# Reshaping a minibinder for a bacterial DUF1330 domain-containing protein

The target, a bacterial DUF1330 domain-containing protein: MAGYVIVDLQVTDAQVYAEFREKVAGTVEAHGGKYLVRGGSAEAIEGDWVPNRLIVMEFESVAQIKTWLASPEFTDLREIRHRSATANVIVVEGV

The starting minibinder: GLEEKREVMQLFHETYQGLSPKLQQKFGLSGEDIDELFIAYLKVKKKGENYKEAMKDFDKKFKKLAKAMKKPIKLYLKIKAANQ

Predicted starting complex, target first:
């Protein structure tokens, strides 16, 4: 079953965040992930929720996501993100 | 120059962050476009092997976003002035 990472984040330092953004895609690809949504504009159809920057990534499994999250290369980049954005991040198992 | 454009890019970011989600939707604003512009800026600053191509890409992205941000910036500055 595929695994999904869903992120709703708010950029607090645009230039530092761009450094993170430029480097993180390589780590996702190295762990077999791909971006399905990456900060595209969003429209509320029902309810009040509109994400600031929505990111959706697909991996082959939740286990692969957890390996990526624990990897040194992502862990180093996560520090850059923490300095440049606030985020809510979830992992979701697909059908 | 490049530094003047950097200051304008900061205003793009502040405008996006300072408008409500409804207003962001109304103007069709995308955080992705702001992120991609800053990435393009960083590539120009590196002055690497592809400097001319990086500058061409940056100028294209900057021009596109500047056009899209014209009305949003005007509104943002009015809101900011009213809230002082």
């Amino acid at each position: 079953m595929a695994g999904y990472v869903i992120v709703d984040l708010q950029v607090t330092d645009a230039q530092v965040y761009a450094e993170f953004r430029e480097k993180v895609a390589g780590t996702v690809e190295a762990h077999g992930g791909k971006y399905l949504v990456r900060g595209g504009s969003a429209e509320a159809i029902e309810g009040d929720w509109v994400p600031n920057r929505l990111i959706v990534m697909e991996f082959e499994s939740v286990a692969q996501i957890k390996t990526w999250l624990a990897s040194p290369e992502f862990t180093d980049l996560r520090e850059i993100r923490h300095r440049s954005a606030t985020a809510n991040v979830i992992v979701v198992e697909g059908v | 120059g490049l530094e003047e454009k950097r200051e304008v890019m900061q205003l793009f970011h502040e405008t996006y962050q300072g408008l409500s989600p409804k207003l962001q939707q109304k103007f069709g604003l995308s955080g992705e476009d702001i992120d991609e512009l800053f990435i393009a800026y960083l590539k120009v600053k590196k002055k690497g092997e592809n400097y001319k191509e990086a500058m061409k890409d940056f100028d294209k992205k900057f021009k596109k976003l500047a056009k899209a941000m014209k009305k949003p910036i005007k509104l943002y500055l009015k809101i900011k002035a009213a809230n002082q």

Every structure and outcome here is a computed prediction, plausible but unconfirmed by experiment.

## Aspartate in place of Glu32, tyrosine in place of Lys46

The starting design is our first reference. Its Glu32 hydrogen-bonds to the backbone of target Gly39 and Gly40, and its Lys46 forms a salt bridge with target Glu22. True or false: a mutant with aspartate at 32 and tyrosine at 46 would outperform the reference.

Result: False, it is predicted to do far worse. No reliable bound arrangement emerges. Shortening the acid or losing the charge pair could be responsible.

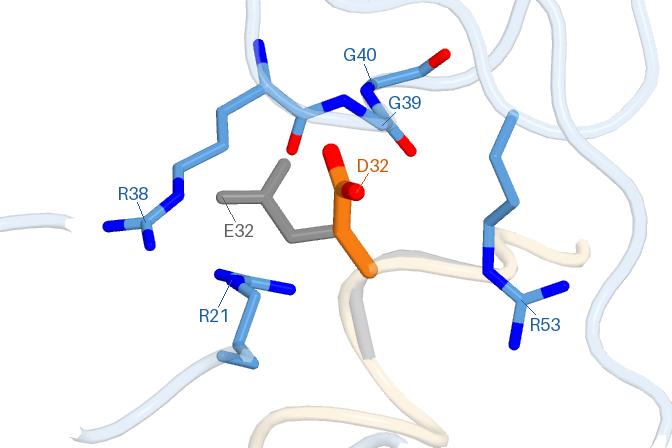
Aspartate (orange) in place of Glu32 (gray), overlaid on the earlier pose, with target Arg21, Arg38, Gly39, Gly40 and Arg53 in blue. Throughout, dashed lines are the polar contacts of just the one model drawn; the description keeps to bonds found in a majority of the models.

## Phenylalanine in place of Gln17, lysine in place of Leu29

Binder Gln17 hydrogen-bonds to the backbone of target Val11, while Leu29, in a binder loop, only grazes target Ser41. Do phenylalanine at 17 and lysine at 29 make a better binder?

Result: No, a far worse one is predicted, with no trustworthy placement on the target. Phenylalanine cannot supply the amide's hydrogen bond, though the new lysine may also do harm.

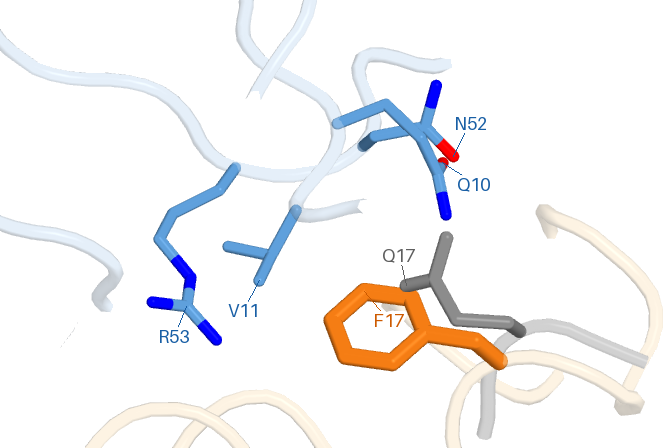
Phenylalanine in place of Gln17, with target Gln10, Val11, Asn52 and Arg53.

## Leucine in place of Pro21

Pro21, in the binder's second helix, rests against target Val50. Would we expect a leucine mutant to bind less well than the reference?

Result: Yes, weaker binding is expected. Leucine still meets Val50, but binder Tyr16 loses its hydrogen bond to the backbone of target Asn52. Proline's rigid ring may help set the local geometry.

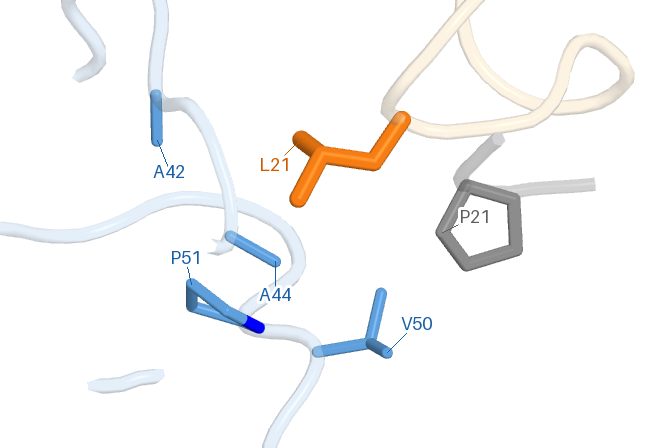
Leucine in place of Pro21, with target Ala42, Ala44, Val50 and Pro51.

## Aspartate in place of Glu36

Glu36, on the binder's third helix, forms a salt bridge with target Arg21. Can anyone say what shortening it to aspartate does to recognition?

Result: Predicted recognition improves, and this mutant becomes the reference. The salt bridge survives, although binder Tyr16 and Ser30 lose hydrogen bonds and binder Gln25 eases away from target Glu43. These contacts do not explain the gain; perhaps the shorter acid gives up less freedom when it pairs.

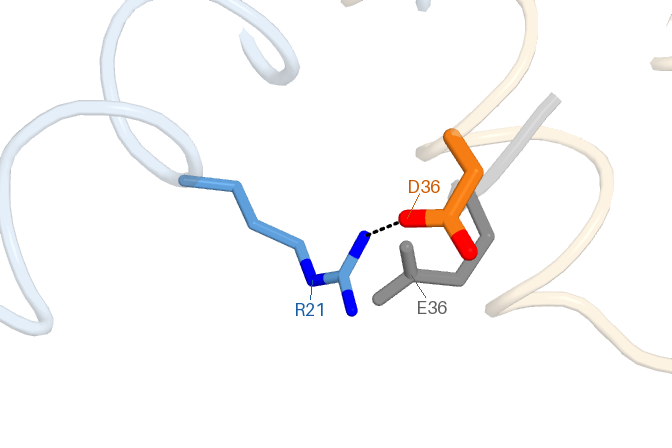
Aspartate in place of Glu36, with target Arg21.

## Tryptophan in place of Phe38

Phe38, on the binder's third helix, lies against Ala14 and Gln15 of a target helix. Does the swap to tryptophan make the association less stable?

Result: No, modelled stability is about the same, so the reference stands. Tryptophan covers the same residues, while binder Gly31 loses a backbone hydrogen bond to target Arg53. The larger ring seems to find nothing more to hold.

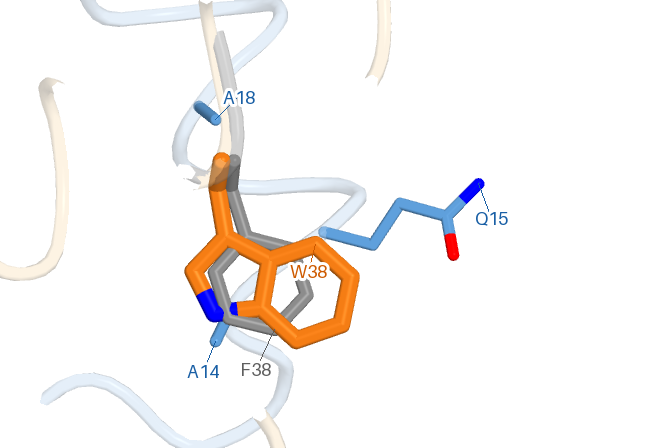
Tryptophan in place of Phe38, with target Ala14, Gln15 and Ala18.

## Asparagine in place of His13

His13, on the binder's first helix, sits against target Val11 and Ala14. True or false: the asparagine mutant would outperform the reference.

Result: False, its computed binding is far worse. Yet asparagine keeps both contacts and adds hydrogen bonds to target Arg53 and the Val11 backbone, and binder Tyr16 regains its bond to target Asn52. Meanwhile, binder Ile39 and Leu42 lose touch with target Glu22 and Gln15, respectively. The added bonds may not repay the cost of burying a small polar group against a nonpolar patch.

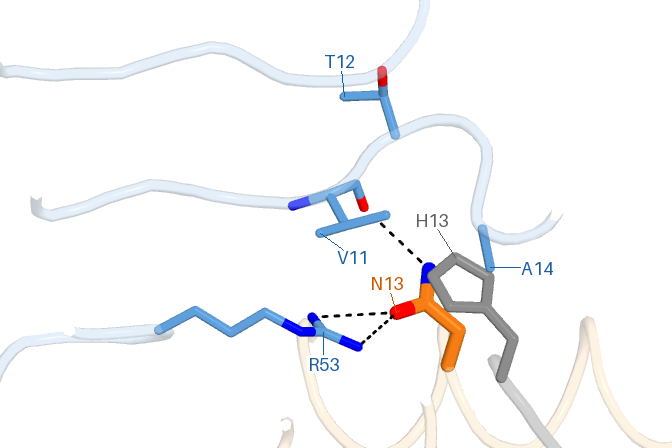
Asparagine in place of His13, with target Val11, Thr12, Ala14 and Arg53.

## Glutamate in place of Gln17

Return to Gln17 on the binder's first helix, bonded to the backbone of Val11 in a target strand. Does glutamate, similar in shape but charged, make a better binder?

Result: No, the prediction is a worse one. Glutamate hydrogen-bonds to target Gln10 and Asn52 and forms a salt bridge with target Arg53, but the Val11 bond is gone. A carboxylate cannot donate a hydrogen bond as an amide can, and the new partners apparently do not compensate here.

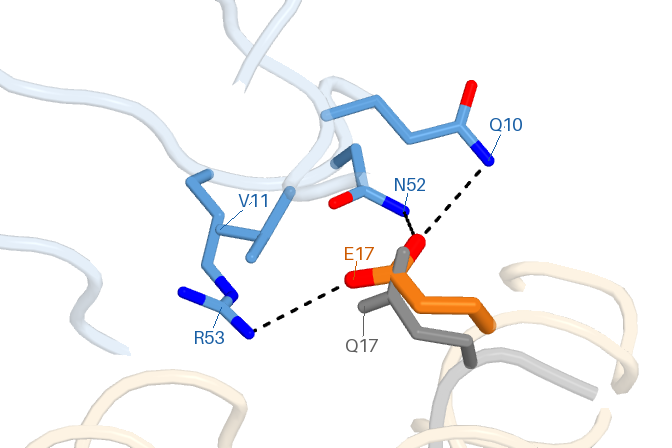
Glutamate in place of Gln17, with target Gln10, Val11, Asn52 and Arg53.

## Asparagine in place of Gln17, aspartate in place of Glu32

In the reference, binder Gln17 reaches the backbone of target Val11, and binder Glu32 now leans on target Arg38. Would we anticipate weaker binding with each side chain one carbon shorter?

Result: Yes, far weaker binding is anticipated, and the mutant has no dependable modelled position. Reach may matter at either site. Both mutants carrying Asp32 fare badly, but each includes a second swap, so the blame is uncertain.

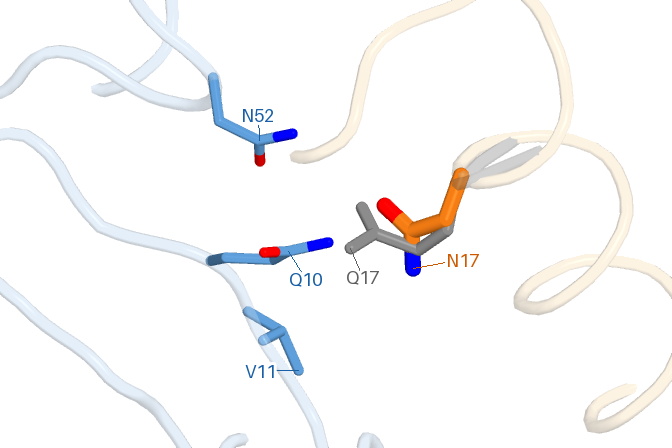
Asparagine in place of Gln17, overlaid on the earlier pose, with target Gln10, Val11 and Asn52.

## Glutamate in place of Asp35

Asp35, on the binder's third helix, nestles against target Tyr17 and Arg21 and forms salt bridges with target Arg21 and Arg53. How might the longer glutamate affect recognition?

Result: Recognition is predicted to suffer. Both salt bridges persist, but the side chain now packs against target Tyr17 and Ala18. Binder Gly31, Ile39 and Leu42 lose contacts with target Arg53, Arg21 and Ala18, respectively, while binder Glu32 moves against Arg21. The extra length probably unsettles a close fit.

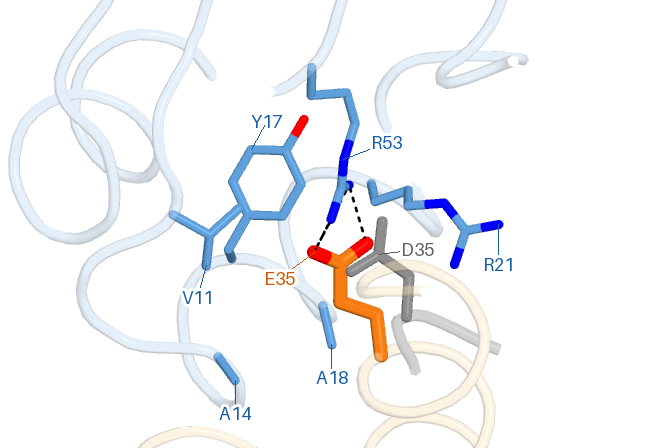
Glutamate in place of Asp35, with target Tyr17, Ala18, Arg21 and Arg53.

## Phenylalanine in place of His13

Consider binder His13 again, lying on target Val11 and Ala14. Does phenylalanine there make the association less stable?

Result: No, the modelled association becomes more stable, and this mutant is the new reference. The ring keeps both contacts and extends to target Thr12. Taken with the asparagine mutant, this suggests that the patch rewards a broad nonpolar surface more than added hydrogen bonds.

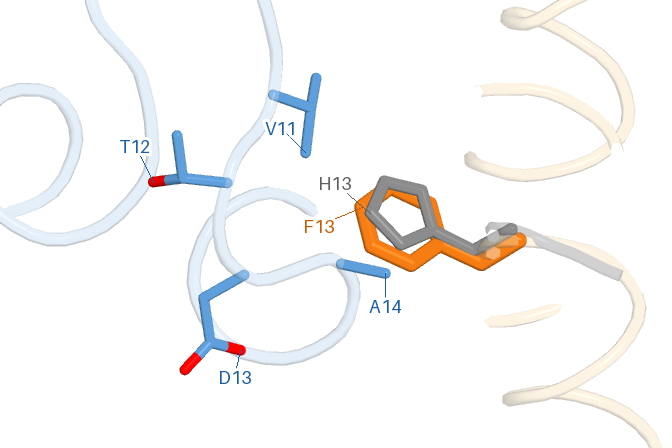
Phenylalanine in place of His13, with target Val11, Thr12, Asp13 and Ala14.

## Arginines in place of Gln24 and Gln25

On the binder's second helix, Gln24 has no lasting target contact, and Gln25 only brushes target Ser41, Ala42 and Glu43. True or false: arginine at both positions would outperform the reference.

Result: True, better binding is predicted, and both swaps join the reference. Binder Arg25 settles along those loop residues and hydrogen-bonds to the Ala42 backbone, while binder Arg24 just reaches target Asn52. A long, positive side chain plausibly suits a loop bearing Glu43, but neither swap is tested alone, so the credit belongs to the pair.

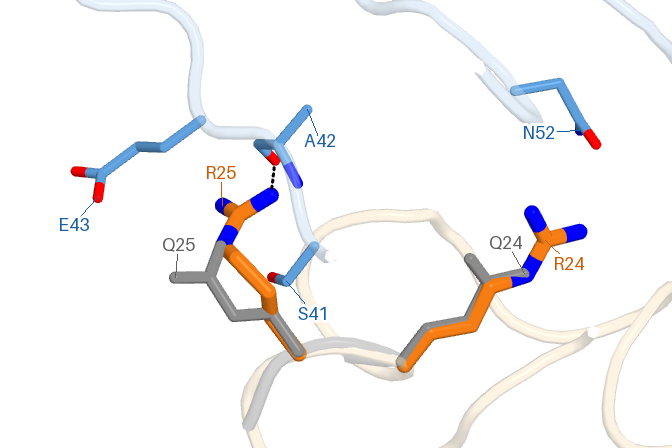
Arginines in place of Gln24 and Gln25, with target Ser41, Ala42, Glu43 and Asn52.

## Glutamate in place of Gln17, revisited

Binder Gln17 still bonds to the backbone of target Val11, but the reference now carries Phe13, Arg24 and Arg25. Does glutamate make a better binder in this setting?

Result: No, it is predicted to be about the same, and glutamine stays. Glutamate only skims target Gln10, Val11, Asn52 and Arg53, while binder Arg24 gains a hydrogen bond to Asn52. That bond may offset the loss at Val11, so the cost of a swap appears to depend on its surroundings.

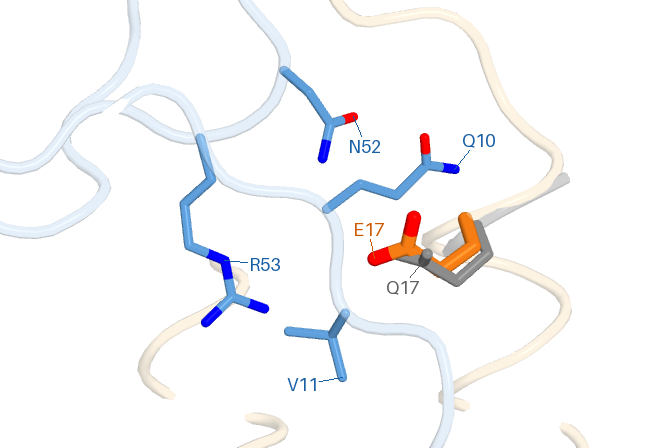
Glutamate in place of Gln17, with target Gln10, Val11, Asn52 and Arg53.

## Glutamine in place of Glu32, threonine in place of Phe38

Binder Glu32 rests on target Arg38, and binder Phe38 covers target Ala14 and Gln15. Should we expect weaker binding with glutamine at 32 and threonine at 38?

Result: Yes, much weaker binding is expected, and no convincing complex emerges. One swap removes a negative charge near target arginines; the other trades a broad ring for a small, branched side chain less suited to helices. Either or both could account for the drop.

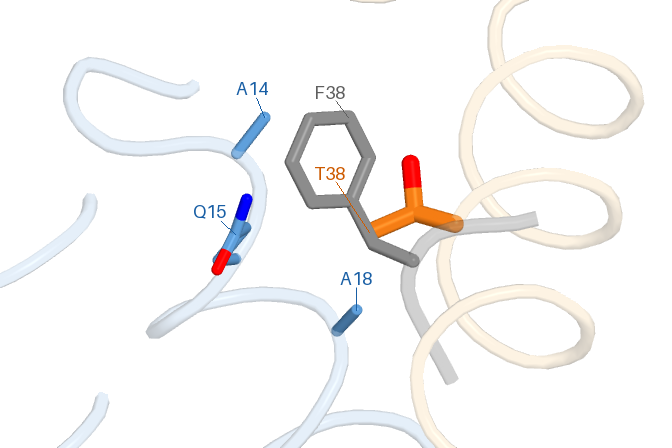
Threonine in place of Phe38, with target Ala14, Gln15 and Ala18.

## Lysine in place of Ala68

Ala68, on the binder's fourth helix, makes no consistent contact with the target. What would you say lysine does to recognition?

Result: Computed recognition looks essentially the same, and the swap is not kept. Lysine finds no steady partner either, presumably because it lies too far from the interface.

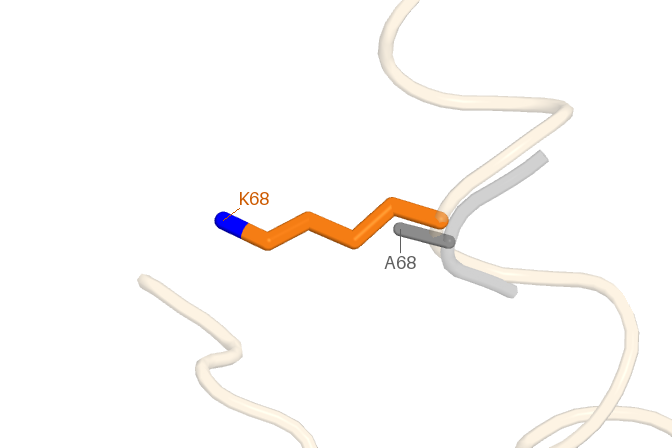
Lysine in place of Ala68, with no target residue near enough to show.

## Valine in place of Ile39

Ile39, on the binder's third helix, fits against target Ala18, Arg21 and Glu22. Does trimming it to valine make the association less stable?

Result: Yes, predicted stability falls. Valine retains Ala18 and Glu22 but no longer reaches Arg21. Binder Glu32 gains a salt bridge to that arginine, which seemingly cannot replace the lost packing.

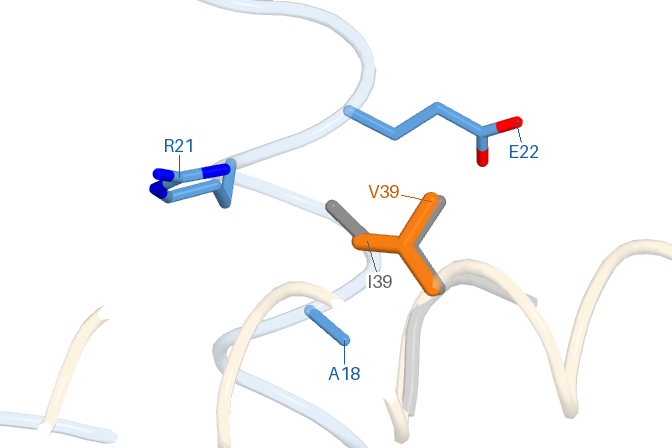
Valine in place of Ile39, with target Ala18, Arg21 and Glu22.

## Alanine in place of Gly31, tyrosine in place of Phe38

Gly31, at the start of the binder's third helix, now has only faint contact with target Arg53, while binder Phe38 lies on target Ala14 and Gln15. True or false: alanine at 31 with tyrosine at 38 would outperform the reference.

Result: False, the mutant is predicted to underperform. Alanine presses on Arg53, tyrosine keeps the old ring's partners, and binder Glu32 leaves target Arg38 to pair with target Arg21. Binder Phe13 and Arg25 lose target Thr12 and Glu43, respectively. Added bulk at either site may nudge the binder out of position.

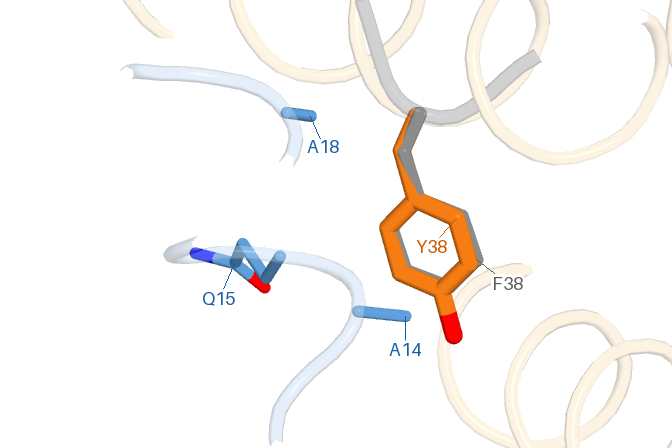
Tyrosine in place of Phe38, with target Ala14, Gln15 and Ala18.

## Serine in place of Gln17, tryptophan in place of Gly31

Binder Gln17 holds the backbone of target Val11, and binder Gly31 lightly meets target Arg53. Do serine at 17 and tryptophan at 31 make a better binder?

Result: No, a far worse one is predicted. Tryptophan lodges against target Val11, Tyr17 and Arg53, but serine has no stable partner. Binder Pro21 leaves target Val50, and binder Arg25 loses its bond to target Ala42 and its contact with target Glu43. The ring may wedge the surfaces apart, though serine's short reach could also contribute.

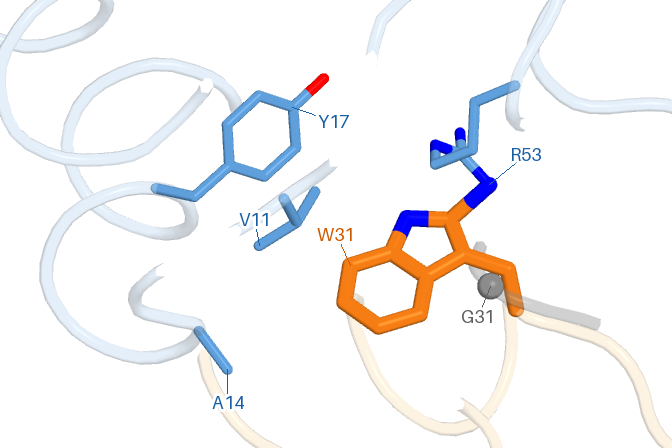
Tryptophan in place of Gly31, with target Val11, Ala14, Tyr17 and Arg53.

## The resulting design

The best design carries phenylalanine in place of His13, arginines in place of Gln24 and Gln25, and aspartate in place of Glu36. It is predicted to bind far better than the start, with a confidently modelled interface.

Its sequence: GLEEKREVMQLFFETYQGLSPKLRRKFGLSGEDIDDLFIAYLKVKKKGENYKEAMKDFDKKFKKLAKAMKKPIKLYLKIKAANQ

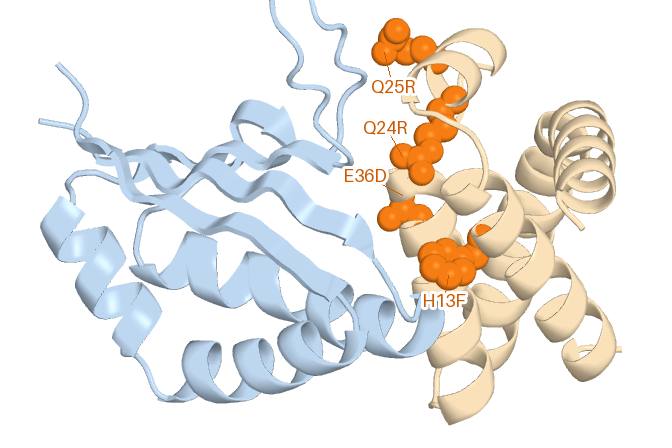
The whole final complex, with the target pale blue, the binder pale orange and the side chains that differ from the start as orange spheres.

## What does this target want from a binder?

Along the binder's third helix, the predictions favor short acids facing the target's arginines: Asp35 pairs with target Arg21 and Arg53, and Asp36 with Arg21. Glutamate makes the same salt bridges at either position but fares worse. Binder Glu32 seems worth keeping beside target Arg38, although it is never changed alone.

They also favor sizeable hydrophobic side chains against the target helix running through Ala14 to Glu22, supplied by binder Phe38, Ile39, Tyr41 and Leu42. Tryptophan is tolerated at 38, whereas valine appears too small at 39.

On the binder's first helix, the preference is for a nonpolar ring at 13, over target Val11, Thr12 and Ala14, and for glutamine at 17 to bond with the Val11 backbone. On the second, it is for Pro21 against target Val50 and the arginine pair at 24 and 25, with Arg25 along the target loop from Ser41 to Glu43.

The predictions argue against a small polar residue at binder position 13 and, on the weaker evidence of paired swaps, against shortening 17 or adding bulk at 31. They also discourage judging a swap by its new hydrogen bonds or salt bridges alone, since several mutants gain these and are still predicted to bind less well.